# Mutations in a minibinder designed against TusB

The starting design is a helical minibinder of 72 residues that rests its first and third helices against the C-terminal region of TusB from Alteromonadaceae. All structures and binding effects described here are computed, not measured.

Target sequence: MILHKLSHSPYSQKNFVSLLTRITDKDGILLTQDATYALSSTEYCQLLLKQTVNVYALEPDTIARGIQPVMSEIQLVDYAEFVTLALKYNNVISW

Starting binder sequence: SDREILLRLAGRAGIMMSILTRVMSELARENNDPDPDSEKYFEAVAPEMLKSQPDLSREDIRAWFRLYKRIQ

A model of the two together, with the target as the first chain:
């Protein structure tokens, strides 16, 4: 079980979709920093949720960018939940 | 345990990660070292943590340093 930490905007990352194919349904996805811009796009949210139900976004990063999430299936996490999440998975990989 | 420390201090994650990112980035630039000595980097981080958060123990800071390294 791997937590995939994404930090780059999906709009600036050419291989975004192909990278997602490496994520298994047992893995988690954590949106941080500019990756939280995916939260404002139904298309990107659906692509993420297609890979796994375990999709999270760091709430402080989301709020800092003024993002209004379009899909409630993606779980916003605060700093305490972030710590718990990072400890839940065997490995954390940053993209 | 690191887990207990990290959860107790979770409300400080923003400040902790900010200090870690700044100090580790500065050291990486100065040393140009792809595989840095962890103890050297920890010794640089600890004083910066204590300046803003003097109530932290060395063990508290080390737990956060280990988390930072794990998620990079």
């Amino acid at each position: 079980m791997i937590l995939h930490k994404l930090s780059h905007s999906p709009y600036s990352q050419k291989n975004f979709v192909s990278l997602l194919t490496r994520i298994t349904d047992k893995d988690g996805i954590l949106l941080t920093q500019d990756a939280t811009y995916a939260l404002s796009s139904t298309e990107y949210c659906q692509l993420l949720l297609k890979q796994t139900v375990n999709v999270y976004a760091l709430e402080p990063d989301t709020i800092a960018r003024g993002i209004q999430p379009v899909m409630s299936e993606i779980q916003l996490v605060d700093y305490a939940e972030f710590v718990t999440l990072a400890l839940k998975y065997n490995n954390v990989i940053s993209w | 345990s690191d887990r207990e420390i990290l959860l107790r201090l979770a409300g400080r994650a923003g400040i902790m990660m900010s200090i870690l990112t700044r100090v580790m980035s500065e050291l990486a630039r100065e040393n140009n070292d792809p595989d840095p000595d962890s103890e050297k980097y920890f010794e640089a981080v600890a004083p910066e943590m204590l300046k803003s958060q003097p109530d932290l123990s060395r063990e508290d800071i080390r737990a956060w340093f280990r988390l930072y390294k794990r998620i990079q």

From binder helix 1, Arg3 and Leu6 pack on target Leu87, Ala10 on Ala80, and Ala13 on Tyr79. From helix 3, Trp64 meets target Val83, Arg70 hydrogen-bonds to the backbone of Ala86 and Tyr89, and Ile71 lies against Phe82 and Val92. The backbones of binder Ile71 and Gln72 hydrogen-bond to target Ser94.

All mutations are in the binder. Each candidate is made from, and compared with, the best design so far, called the reference.

## I71T

Binder Ile71 packs on target Phe82 and Val92. Against the reference, here the starting design, I71T loses on predicted affinity. No reliable pose emerges. Threonine keeps the branched shape but is smaller and carries a hydroxyl, which probably suits this nonpolar patch poorly.

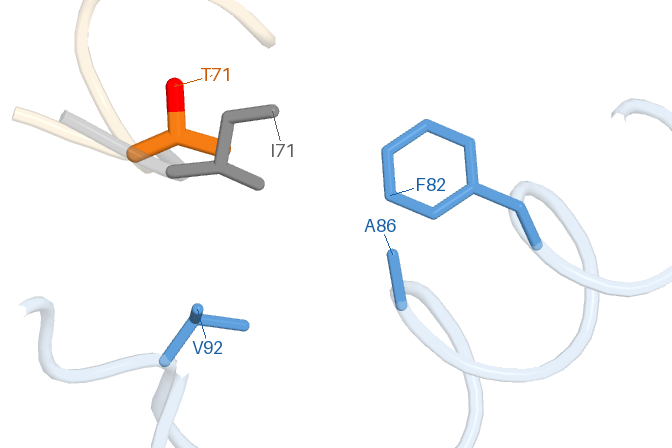
I71T is overlaid on the reference pose near target Phe82, Ala86 and Val92, with the old side chain gray, the new one orange and target residues blue. In every panel, a dashed line is a polar contact in that particular model; the description keeps to bonds found in a majority of the models.

## A10L

Binder Ala10 faces Ala80 on the target helix. For A10L, predicted binding is lower. The complex is too uncertain to assign contacts, so the cause is unclear; the larger side chain may be hard to accommodate in this particular design.

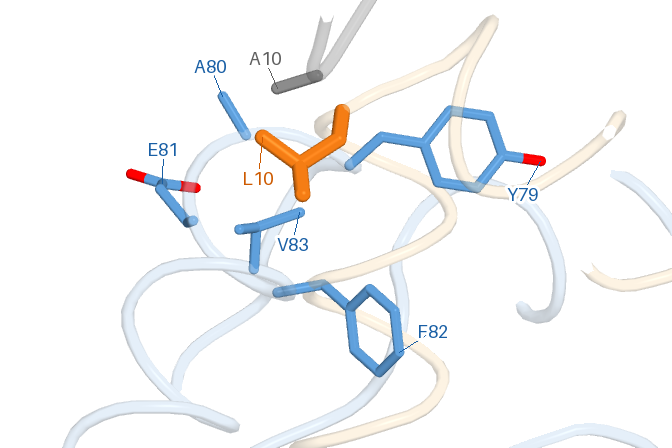
A10L is overlaid on the reference pose beside target residues Tyr79 to Val83.

## A10L/I71T

This candidate combines both mutations, altering the contacts with target Ala80, Phe82 and Val92. As far as modelled binding goes, the pair is detrimental. Again there is no dependable pose, and neither mutation appears to compensate for the other.

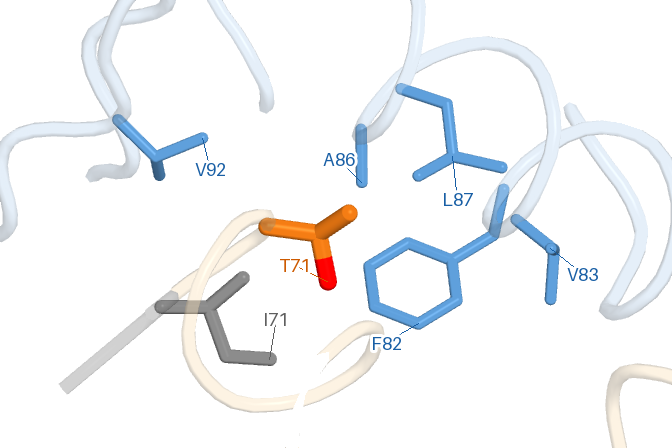
I71T from the double mutant is overlaid on the reference pose near target Phe82, Val83 and Val92.

## L67F

Leu67, in binder helix 3, only grazes target Ala86. With L67F in place, the binder is predicted to outbind the reference by a wide margin. Phe67 packs on target Phe82, Val83 and Ala86, so the broad ring probably fills hydrophobic space that leucine leaves open. L67F becomes the reference.

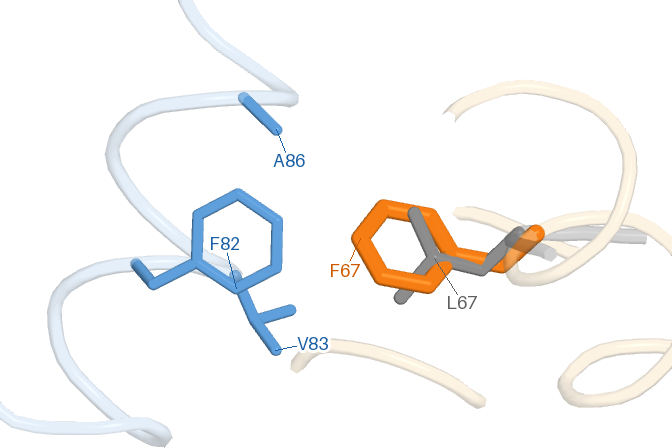
L67F is shown with target Phe82, Val83 and Ala86.

## A10L/I71T with Phe67

Binder Ala10 still touches target Ala80, while Ile71 packs on Phe82 and Val92 and hydrogen-bonds through its backbone to Lys5 and Ser94. The model suggests that A10L/I71T leaves affinity far lower than before. The binder has no well-defined placement, so Phe67 does not seem to offset the pair.

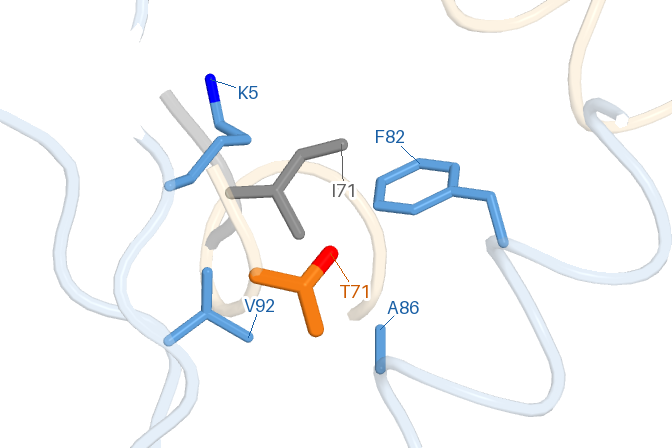
I71T from this pair is overlaid on the reference pose near target Lys5, Phe82 and Val92.

## L50K

Leu50, in binder helix 2, has no lasting contact with the target. Against the reference, L50K ties on predicted affinity. Lys50 also stays clear of the interface, which probably explains why the added charge matters little. The reference stands.

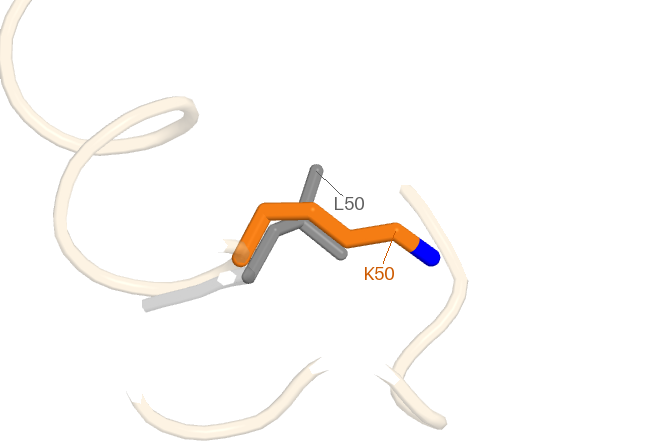
L50K is shown with no target residue close enough to draw.

## A10V

The methyl group of binder Ala10 touches target Ala80. For A10V, predicted binding is higher. Val10 keeps that contact and also reaches target Val83, suggesting that a compact branched side chain adds useful nonpolar surface. A10V is carried forward.

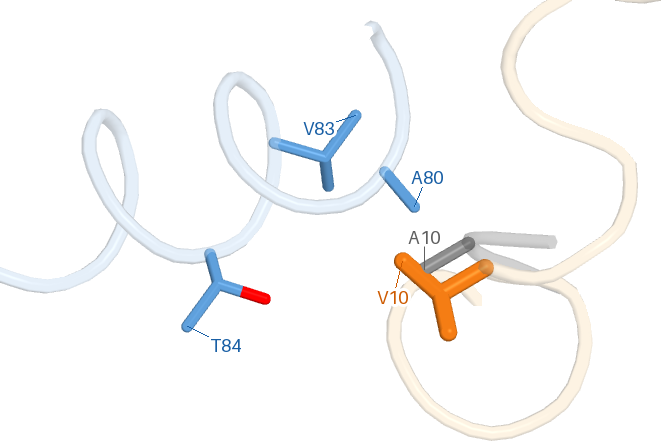
A10V is shown with target Ala80, Val83 and Thr84.

## V10M/W64L

Binder Val10 packs on target Ala80 and Val83, and Trp64 also covers Val83. As far as predicted binding goes, V10M/W64L is strongly detrimental. Met10 retains only Ala80, and Leu64 makes no stable contact. Binder Ala13 and Met17 leave target Tyr79, while Ile15 moves onto it. Uncovering Val83 is a plausible cause, though the two mutations cannot be separated.

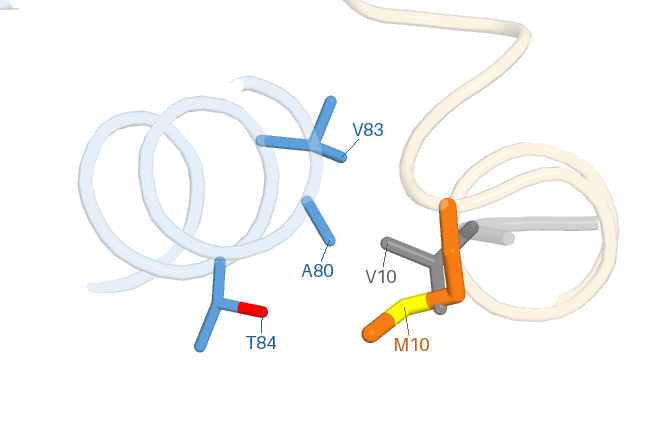
V10M from the double mutant is shown with target Ala80, Val83 and Thr84.

## L6M/R70L

Binder Leu6 rests on target Leu87, and Arg70 hydrogen-bonds to the backbone of target Ala86. With L6M/R70L in place, the binder is expected to fall far short of the reference. The pose is unresolved. Leucine cannot make arginine's side-chain hydrogen bond and methionine is more flexible than leucine, but either change could be responsible.

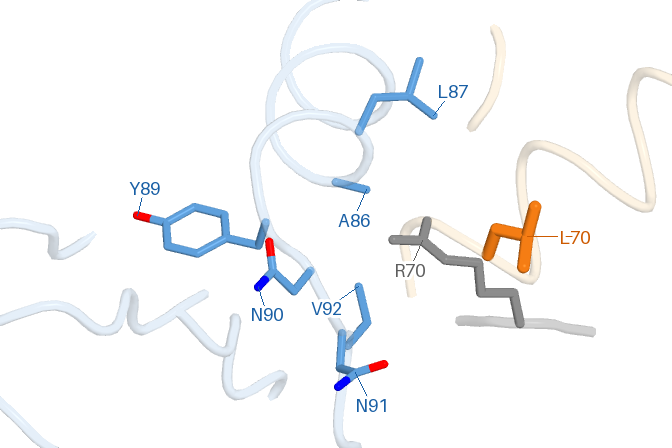
R70L is overlaid on the reference pose near target Ala86, Tyr89, Asn91 and Val92.

## V10L

Binder Val10 spans target Ala80 and Val83. The model suggests that V10L leaves affinity about where it was. Leu10 touches the same residues, so its earlier cost apparently depends on context rather than size alone; this candidate has Phe67 and keeps Ile71. Val10 stays in the reference.

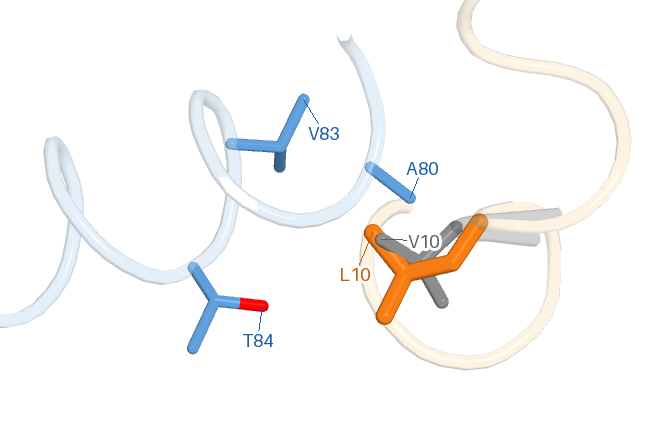
V10L is shown with target Ala80, Val83 and Thr84.

## E4A/S18P

Neither Glu4 nor Ser18, both in binder helix 1, touches the target consistently. Against the reference, E4A/S18P wins on predicted affinity. Ala4 remains out of contact, whereas Pro18 packs on target Tyr79 and binder Met17 gains Phe82. Proline often sits well against aromatic rings and may also bend the helix, but its effect is not isolated. Both mutations are kept.

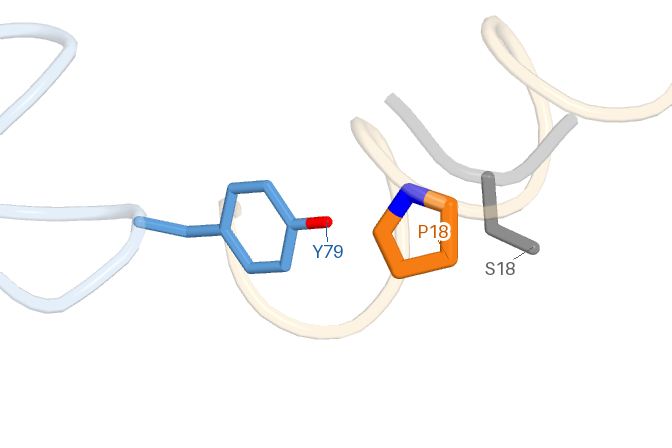
S18P is shown with target Tyr79.

## I71T with Ala4, Val10, Pro18 and Phe67

Binder Ile71 continues to pack on target Phe82 and Val92, with a backbone hydrogen bond to Ser94. For I71T, predicted binding is much lower, and no trustworthy pose is found. Threonine has the same backbone groups, so the loss probably traces to the hydrophobic side chain, which may hold the binder's end in position.

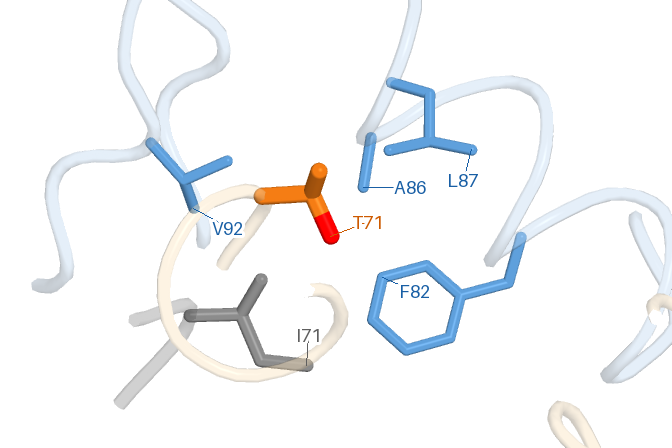
I71T is overlaid on the reference pose near target Phe82, Ala86, Leu87 and Val92.

## V10T/F67Y

Binder Val10 contacts target Ala80 and Val83, and Phe67 here contacts Val83 and Ala86. As far as computed binding goes, V10T/F67Y is highly detrimental. Thr10 keeps only Val83 and Tyr67 only Ala86, although the backbone of binder Ile71 gains a hydrogen bond to target Lys5. Each mutation puts a hydroxyl against nonpolar surface, where shedding water is likely costly; their separate shares are unknown.

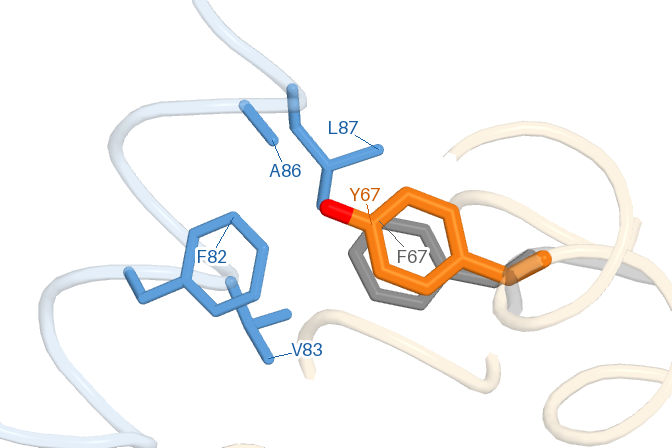
F67Y is shown with target Phe82, Val83, Ala86 and Leu87.

## W64I

The indole of binder Trp64 lies on target Val83. With W64I in place, the binder is predicted to underperform the reference severely. Ile64, like Leu64 earlier, holds no lasting target contact. Hydrophobicity alone seems insufficient where the reach of a large ring is needed.

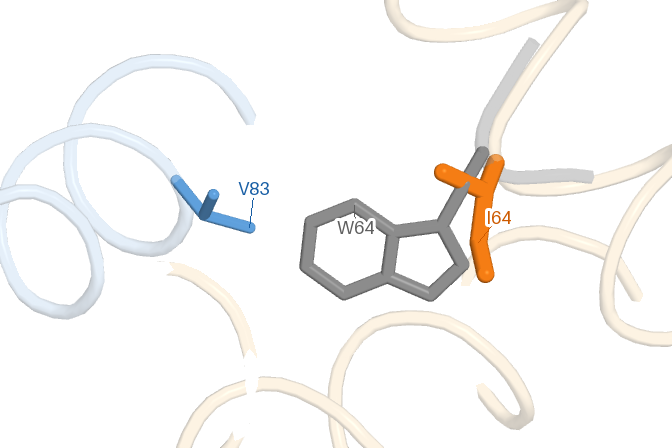
W64I is shown with target Val83.

## M17Q/I71D

Binder Met17 packs on target Tyr79 and Phe82, and Ile71 on Phe82 and Val92. The model suggests that M17Q/I71D leaves affinity far lower than before. No credible pose results. An amide and a charged carboxylate are probably poor partners for the surface around Phe82, though neither is tested alone.

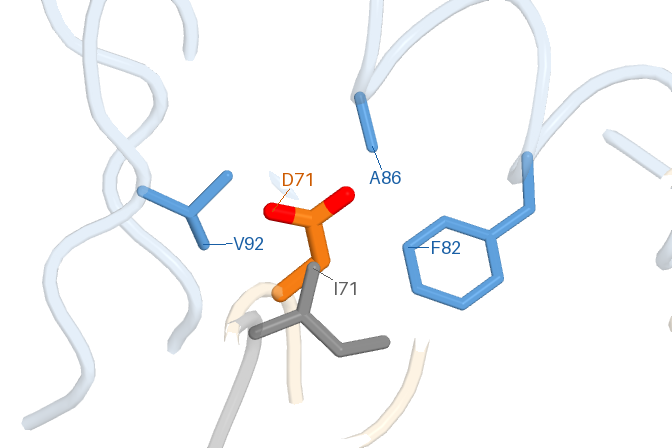
I71D is overlaid on the reference pose near target Phe82, Ala86 and Val92.

## M17F/P18I

Binder Met17 and Pro18 both touch target Tyr79, and Met17 also meets Phe82. Against the reference, M17F/P18I loses on predicted affinity. Phe17 keeps methionine's partners and adds Val83, but Ile18 loses hold of Tyr79 and binder Ala13 leaves target Ala80. Helix 1 may be seated less well, outweighing the ring's wider contact.

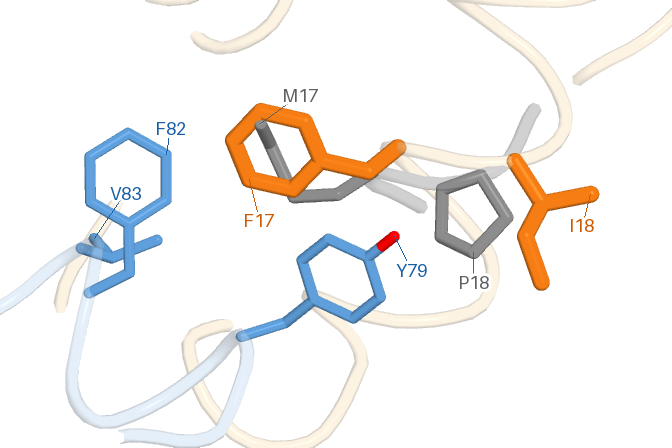
M17F and P18I are shown with target Tyr79, Phe82 and Val83.

## V10L/R70W

Binder Val10 packs on target Ala80 and Val83, while Arg70 now only brushes Leu87 and Val92. For V10L/R70W, predicted binding is higher. Leu10 keeps valine's partners, Trp70 spreads over target Ala86, Asn91 and Val92, and binder Leu7 loses Leu87. Because V10L alone was neutral in an earlier reference, the indole's packing is the likelier source of the gain, although R70W is not tested alone. Both mutations enter the reference.

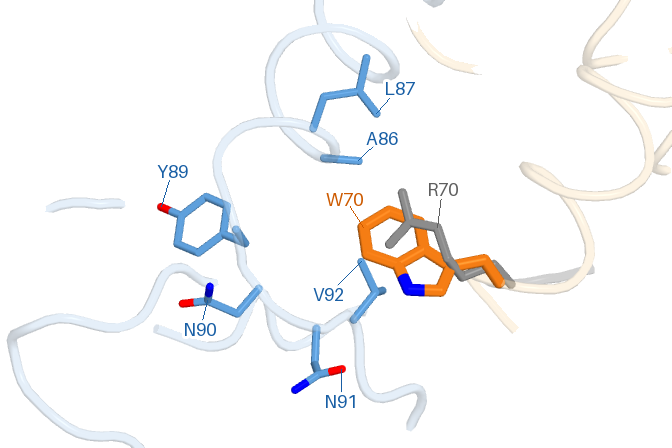
R70W is shown with target Ala86, Leu87, Asn91 and Val92.

## W64I with Leu10 and Trp70

Binder Trp64 still rests on target Val83. As far as predicted binding goes, W64I is strongly detrimental. Ile64 again falls out of contact. Binder Leu10 loses target Ala80, and Ala13 loses Tyr79 and Ala80, while Leu7 regains Leu87. These shifts suggest that Trp64 also helps position helix 1.

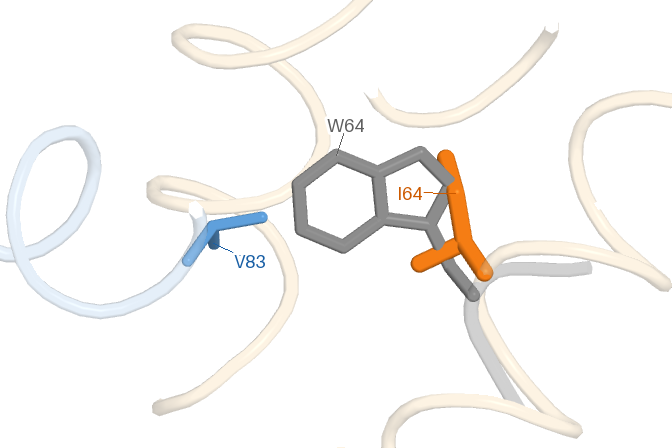
W64I is shown beside target Val83.

## N31H/Q72S

Binder Asn31 has no persistent target contact, and the terminal Gln72 hydrogen-bonds through its backbone to target Ser94. With N31H/Q72S in place, the binder is expected to match the reference. His31 stays off the target and Ser72 only skims Ser94, suggesting that this terminal bond contributes little. Neither mutation is kept.

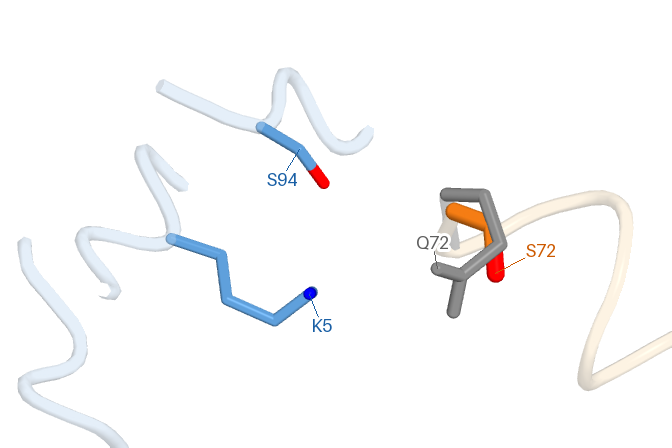
Q72S is shown with target Lys5 and Ser94.

## The resulting design

The best design is the V10L/R70W candidate, which differs from the start by E4A/A10L/S18P/L67F/R70W. It is predicted to bind far better than the starting design, with a confidently modelled interface.

Final binder sequence: SDRAILLRLLGRAGIMMPILTRVMSELARENNDPDPDSEKYFEAVAPEMLKSQPDLSREDIRAWFRFYKWIQ

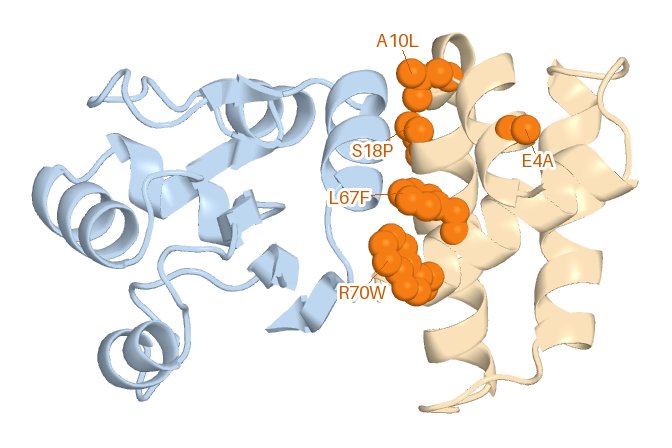
The whole final complex is shown with the target pale blue, the binder pale orange and the side chains that differ from the start as orange spheres.

## What the predictions favor against TusB

The predictions favor close nonpolar packing along the target helix from Tyr79 to Leu87 and onto the strand at Val92. In binder helix 3, they favor tryptophan at 64 over target Val83, phenylalanine at 67 against Val83, Ala86 and Leu87, and isoleucine at 71 on Phe82 and Val92, with its backbone bonded to Ser94. Tryptophan at 70, adopted as part of a pair, extends the contact over target Ala86, Asn91 and Val92.

In binder helix 1, valine or, in the later designs, leucine at 10 suits target Ala80 and Val83. Leu6 covers target Leu87, while Ala13, Met17 and Pro18 gather around Tyr79, though their individual contributions are untested. Binder positions 31, 50 and 72 appear to tolerate the mutations tried.

The clearest things to avoid are a smaller aliphatic residue at binder position 64 and a polar one at 71. Polar groups at 10, 17 and 67 also look unfavorable, although that evidence comes only from paired mutations.